Q: What surface of the target does this nanobody cover? The target is holo-[acyl-carrier-protein] synthase from Pseudomonadota.

Target sequence: MIYGIGVDIVEIARIKRAYERWGRRFAEKILGPTELEHFAVTRTPVRFLAMRFAAKEAVSKAFGTGFKQGVSPRQIEVRHNTAGKPALTFLGSVSEIAEHENIAASYLSMADEREYAIAYVVLEQLVVPS

Starting nanobody: QVQLVETGGGLVQAGGSLRLSCVASGGTFSNYNMGWFRQAPGKERDFVAGINDYGNYTYYQDSVKGRFTISRDNAKNTVYLQMNSLKPEDTAVYYCKATPAFKSNGELRERVWGRGTLVTVSS

In silico complex, binder last:
């Protein structure tokens, strides 16, 4: 059963301006620890940030809480699964929320163009008979 | 399917220390985020500490920050909970939990609990 869906579109220039102003400190507010390791070696840091910003905003919308009820962008990592596809892993209090809500699966799709990054997230819940 | 066995529980005086171990078998341990939970008598099971599959992210309940340390050794398929400065309110059955690191499309893996180990902190 679908628990929630979220979509977010991000202007890449907005991310570029934030990164130019705040540098690594901006990335550290968005990226989890594994993502920071990958960020350190990326050839396209602004796109890397924009794609993950959009993905994490989409996750927060799919949960329906935003980042103010224990959902933090650093606790949502975009990594690649064994098939090489983008995938989500949840950490800390976001992992606890996902377990409490019986989130069985997450689905992530991302796209970017010259000016925009977009992410789309679906969260699937196991329905347990009561 | 991974199986979890906790050890290291027991009776300890307030202010003392214990180290809990959770050994995993029957799966690929490095594919799991690991956590410790506890259940005091008459209470619901509460989160204590968590560590991601790579071991580079740890997270703690506020009441145990600075006193408890979670760690993992993927070569030994083991997660640890070092508990220092123990208080009587830390008395509980402690459970180890394995959660798949990825909830990817069509790869639904079950979360797994250990059987628990009792920690009693006397005043």
């Amino acid at each position: 059963m679908i628990y929630g869906i979220g979509v977010d579109i991000v202007e890449i220039a907005r991310i570029k301006r934030a990164y130019e102003r705040w540098g690594r400190r901006f990335a550290e507010k968005i990226l989890g620890p594994t993502e920071l390791e990958h960020f350190a070696v990326t050839r396209t840091p602004v796109r890397f940030l924009a794609m993950r910003f959009a993905a994490k905003e989409a996750v927060s919308k799919a949960f329906g809480t935003g980042f103010k009820q224990g959902v933090s962008p650093r606790q949502i990592e975009v990594r690649h699964n064994t098939a090489g596809k983008p995938a989500l892993t949840f950490l800390g209090s976001v992992s606890e929320i996902a377990e409490h809500e019986n989130i069985a699966a997450s689905y992530l799709s991302m796209a970017d163009e010259r000016e925009y990054a977009i992410a789309y997230v679906v969260l699937e819940q196991l329905v347990v008979p009561s | 399917q991974v199986q979890l066995v906790e050890t290291g529980g027991g009776l300890v005086q307030a202010g003392g220390s214990l180290r809990l171990s959770c050994v995993a078998s029957g799966g690929t341990f490095s594919n799991y985020n690991m956590g410790w939970f506890r259940q005091a008598p008459g209470k619901e099971r509460d989160f204590v500490a968590g560590i991601n599959d790579y071991g580079n992210y740890t997270y703690y309940q506020d009441s145990v920050k600075g006193r408890f340390t979670i760690s993992r050794d993927n070569a030994k398929n083991t997660v640890y909970l070092q508990m220092n400065s123990l208080k009587p309110e830390d008395t509980a059955v402690y459970y180890c939990k394995a959660t798949p690191a990825f909830k990817s499309n069509g790869e639904l893996r079950e979360r797994v609990w250990g059987r628990g180990t009792l920690v009693t902190v006397s005043s």

A: Its CDR3 loop lies along several of the target's strands and a neighbouring helix, while CDR2 covers the patch around target Pro33, Arg79 and Gly92. Numbering is sequential along each chain, with no antibody scheme. Every structure and effect on binding here is computed, and none is measured.

Q: What is your verdict on F102Y in CDR3: a help, a hindrance, or neither?

A: A predicted hindrance. Binder Phe102 rests against target Arg79, Ala87 and Thr89, whereas the tyrosine variant cannot be placed reliably. The added hydroxyl may be unwelcome in a spot suited to nonpolar packing. The starting design remains the template, the best design so far.

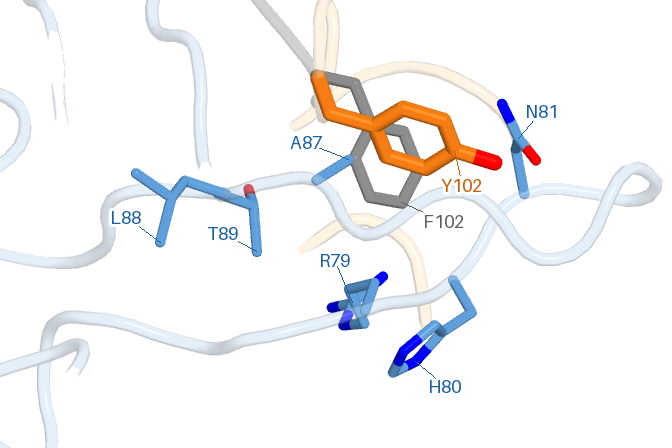
F102Y, with the old side chain gray, the new one orange, and target residues including Arg79, Ala87 and Thr89 blue. Throughout, dashed lines are the polar contacts of just the one model drawn; the text goes by what most predictions agree on, which may be fewer bonds.

Q: What is the net effect of N56S in CDR2?

A: No net effect is predicted, so the template stays. Binder Asn56 lies against target Pro33 and hydrogen-bonds to Thr34 and Glu37, while serine only grazes Pro33. Contacts elsewhere come and go, and new CDR3 hydrogen bonds to the target's backbone may offset the losses.

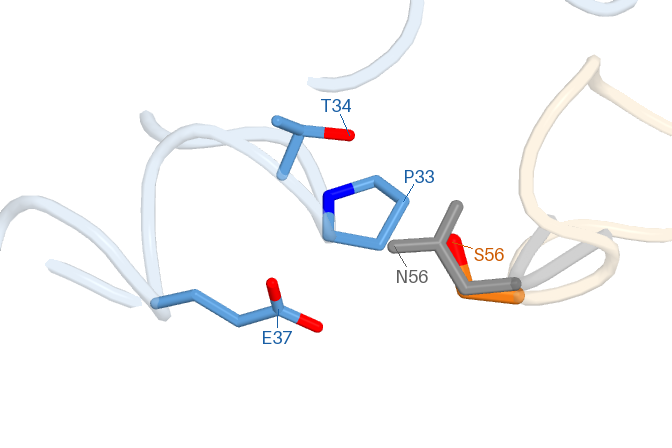
N56S beside target Pro33, Thr34 and Glu37.

Q: Suppose R109W is introduced into CDR3. What happens to binding?

A: It is predicted to improve, and this variant becomes the template. Binder Arg109 has no steady partner. Tryptophan settles against target Phe90, Ala104 and Ala105, and its backbone hydrogen-bonds to that of Ala104. The large ring probably suits this nonpolar patch.

Binder Lys103, Ser104 and Asn105 also gain hydrogen bonds, though some contacts go, including the salt bridge from Lys103 to target Glu99.

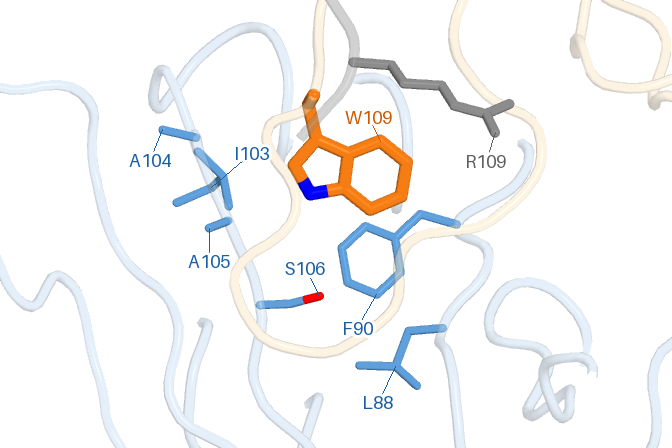
R109W near target Phe90, Ala104 and Ala105, with the old binder laid onto the new pose.

Q: Would L108R, next door, be a step backward?

A: No, the prediction is more like standing still, and the edit is not kept. Binder Leu108 leans on target Ala104, while arginine only brushes Ala104, Glu124 and Leu126. The leucine contact seems to contribute little.

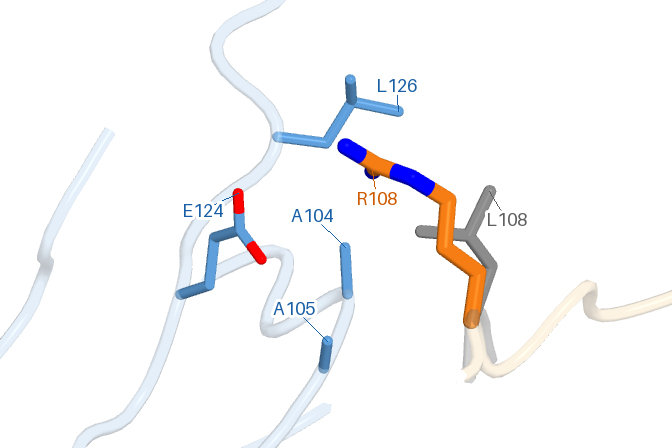
L108R with target Ala104, Glu124 and Leu126.

Q: Is Y59G in CDR2 a help, a hindrance, or neither?

A: A hindrance, as modelled. Binder Tyr59 lies against Gly92 in a target loop, and glycine in its place makes no lasting contact. Target Gly92 has no side chain, so a broad ring is plausibly a good cover for its exposed backbone.

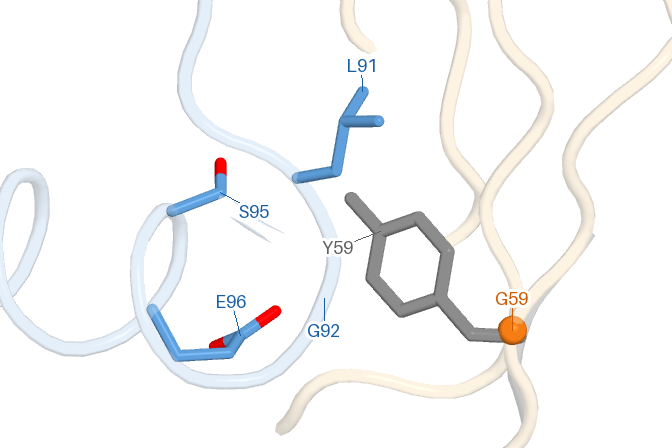
Y59G opposite target Leu91, Gly92 and Glu96.

Q: What is the net effect of Y59Q instead?

A: A net loss in predicted binding. Glutamine still reaches target Gly92 and adds a hydrogen bond to Glu96, but the binder's framework Phe47 loses its contact with that glutamate. The new bond apparently does not make up for the missing ring and lost packing.

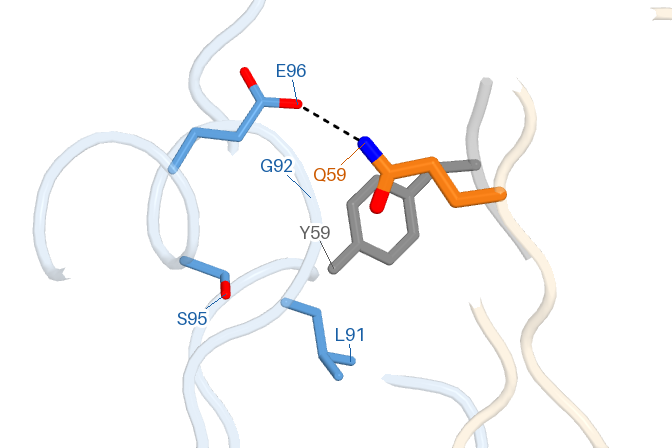
Y59Q with target Gly92, Ser95 and Glu96.

Q: Suppose CDR3 carries N105V. What happens?

A: Binding is expected to weaken greatly. Binder Asn105 sits against target Tyr107 and hydrogen-bonds to the backbone of target Leu108. The valine variant has no dependable bound structure. Valine's side chain cannot make that bond, which may explain the loss.

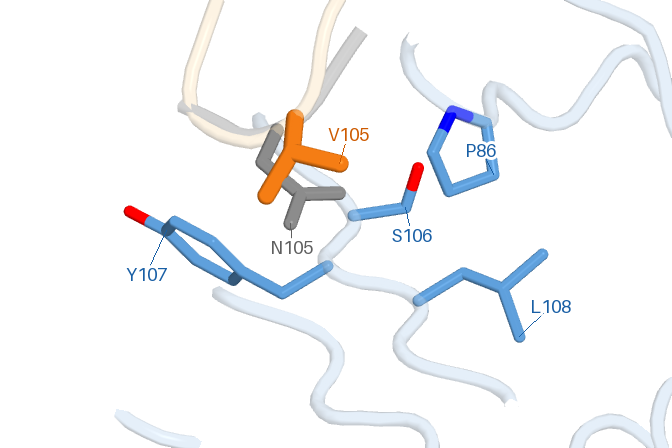
N105V beside target Tyr107 and Leu108.

Q: Would N56I be a step backward?

A: Yes, computed binding worsens. Isoleucine keeps the asparagine's contact with target Pro33 but loses its hydrogen bond to Glu37. Serine gives up that bond without penalty on the earlier template, so the trouble may be a branched, greasy side chain beside polar target residues.

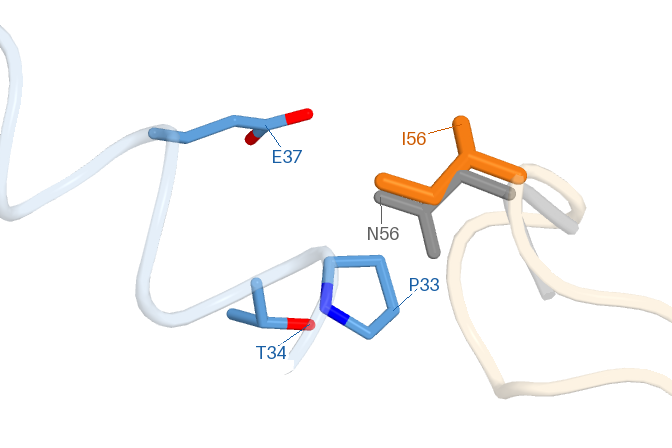
N56I near target Pro33, Thr34 and Glu37.

Q: What is your verdict on L108P?

A: Neither help nor hindrance in the prediction, so the template stands. Proline keeps only a trace of the leucine's contact with target Ala104, while binder Asn33, Asn105 and Trp109 pick up contacts. With arginine also tolerated, this position looks permissive.

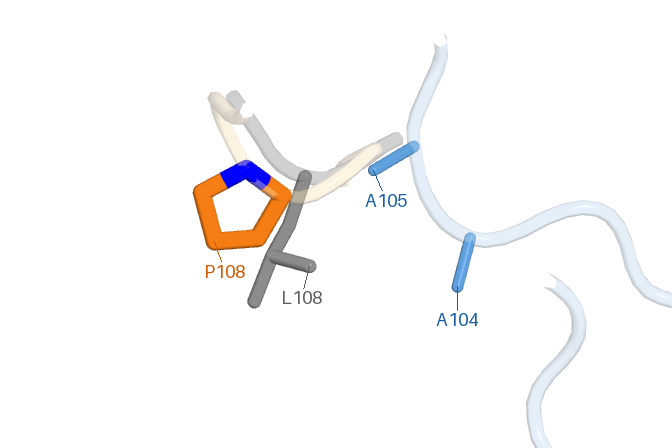
L108P beside target Ala104 and Ala105.

Q: What is the net effect of altering CDR2 with D53N?

A: A predicted net loss. Binder Asp53 forms a salt bridge with target Arg79, and asparagine retains only a hydrogen bond. Since the two side chains are nearly the same shape, the negative charge is probably what matters.

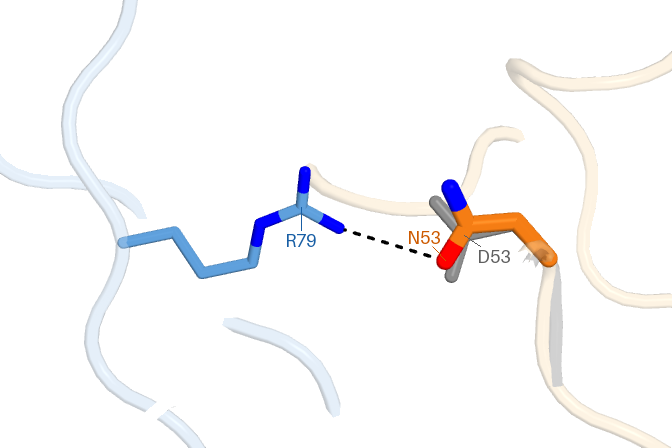
D53N facing target Arg79.

Q: Suppose W109G is introduced. How does binding respond?

A: It is predicted to weaken sharply. Glycine removes the ring that covers target Phe90, Ala104 and Ala105, and no trustworthy arrangement of the complex emerges. Together with the gain from R109W, this suggests that binder Trp109 is an anchor.

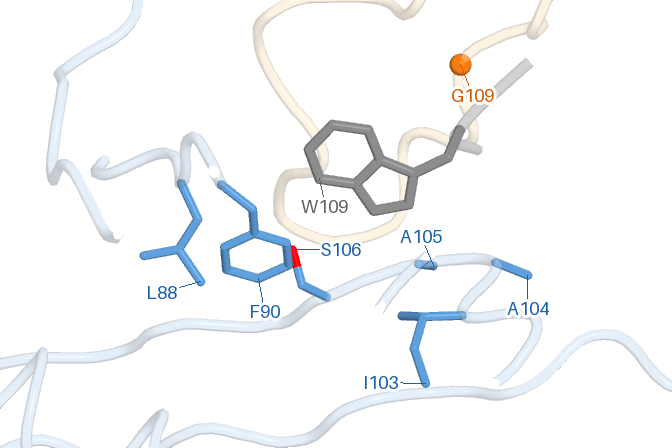
W109G near target Phe90, Ala104 and Ala105, with the variant laid onto the earlier design's pose.

Q: Would R111Y in CDR3 set the binder back?

A: Yes, modelled binding worsens. Binder Arg111 makes a salt bridge with target Glu99 and a hydrogen bond to the backbone of target Ile103. Tyrosine merely rests against Glu99, which seems a poor substitute for a positive charge at this acidic spot.

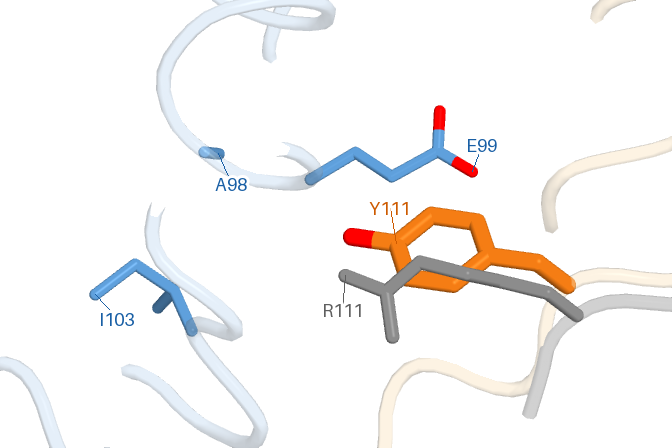
R111Y with target Glu99 and Ile103.

Q: Does G106I in CDR3 help, hinder, or neither?

A: It is a large hindrance to predicted binding. Binder Gly106 pairs backbone to backbone with target Ser106, and the isoleucine variant's placement is uncertain. The close approach may leave no room for a bulky side chain, or may need a backbone shape that favors glycine.

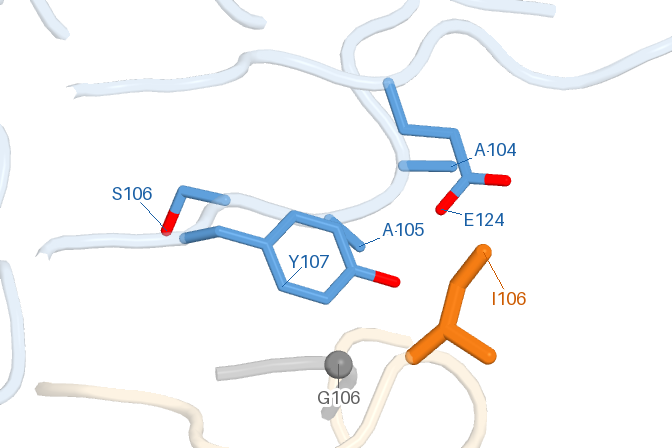
G106I near target Ser106 and Tyr107, with the variant laid onto the earlier design's pose.

Q: What is the net effect of Y59T?

A: A net loss, by prediction. Threonine only skims target Gly92, which tyrosine covers. Glycine, glutamine and threonine all fall short here, suggesting that the ring's reach and flat face matter.

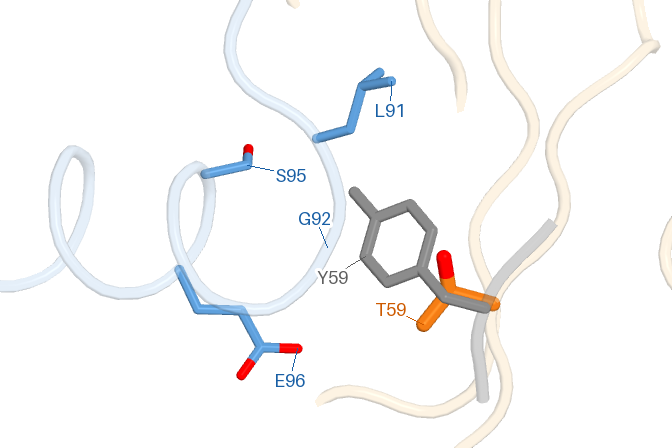
Y59T opposite target Leu91, Gly92 and Glu96.

Q: Suppose T99D goes into CDR3. What happens to binding?

A: It is predicted to improve greatly, and the variant becomes the template. Binder Thr99 has no steady target contact, and aspartate only just reaches target Ser95. Elsewhere, binder Trp109 extends its packing to target Ala98 and Ile103, and binder Asn33 gains a hydrogen bond to target Thr89, while binder Ser104 loses one to target Asn81.

The aspartate's own contact does not explain so large a gain. It may act indirectly, by changing how the loop sits.

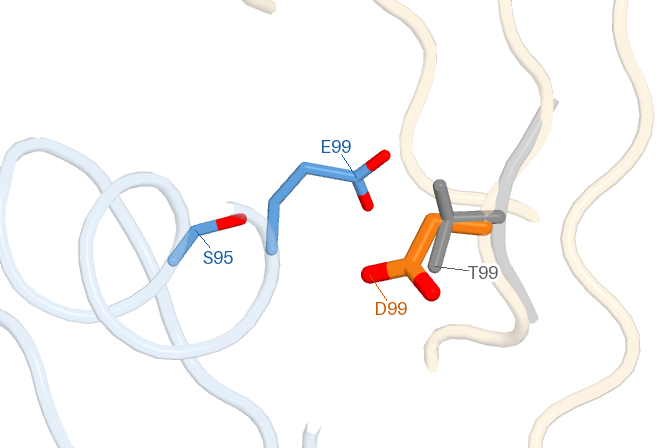
T99D with target Ser95 and Glu99.

Q: Would F102I be a step backward?

A: No, a predicted step forward, and it is carried into the template. Binder Phe102 by now touches target Arg79, His80, Asn81 and Ala87, whereas isoleucine touches just Arg79 and Asn81. Binder Ser104 regains its bond to target Asn81, and binder Asn33 loses its bond to target Thr89. Given the result with tyrosine, a smaller nonpolar side chain may fit better here.

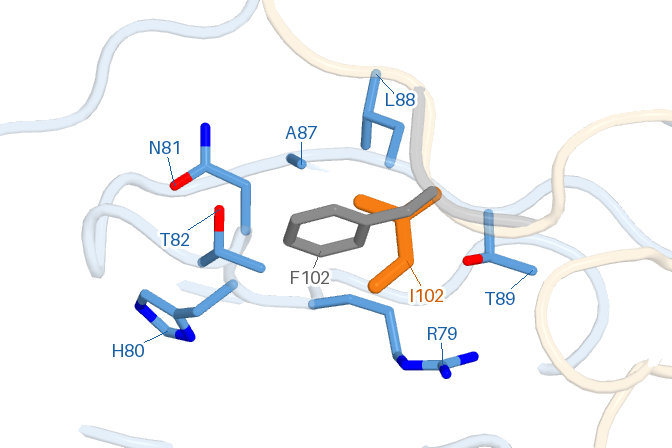
F102I beside target Arg79, His80, Asn81 and Ala87.

Q: Which design is best overall?

A: The one combining R109W, T99D and F102I. It is predicted to bind far better than the start, and its interface is modelled with confidence.

Final sequence: QVQLVETGGGLVQAGGSLRLSCVASGGTFSNYNMGWFRQAPGKERDFVAGINDYGNYTYYQDSVKGRFTISRDNAKNTVYLQMNSLKPEDTAVYYCKADPAIKSNGELWERVWGRGTLVTVSS

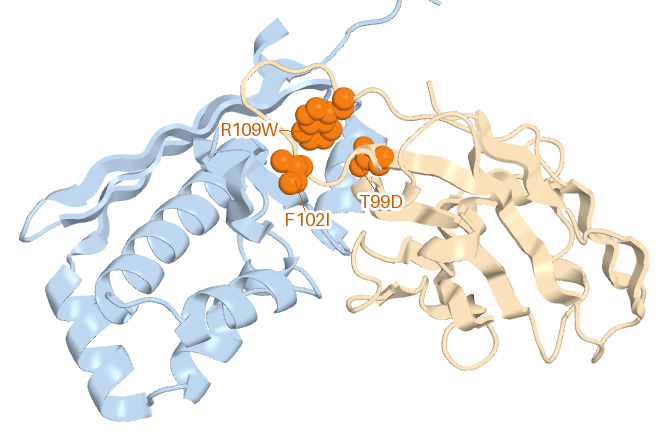
The whole final complex, with the target pale blue, the binder pale orange, and the side chains that differ from the start as orange spheres.

Q: What does this target want from a binder?

A: The predictions favor a CDR3 that hydrogen-bonds along the target's strands and lays a large aromatic side chain, binder Trp109, on the nonpolar patch around target Phe90. They favor the amide of binder Asn105 for reaching the target's backbone, glycine at binder position 106, and isoleucine over an aromatic ring at 102. Aspartate is preferred at binder position 99, though the reason is unclear.

Around that core, they favor complementary charges, with binder Asp53 facing target Arg79 and binder Arg111 facing target Glu99, plus the ring of binder Tyr59 over target Gly92. Binder position 56 appears to prefer a small polar residue, while 108 accepts quite different side chains. The predictions argue against neutralizing those two charges, removing the rings at binder positions 59 and 109, or putting branched nonpolar residues at 56, 105 or 106.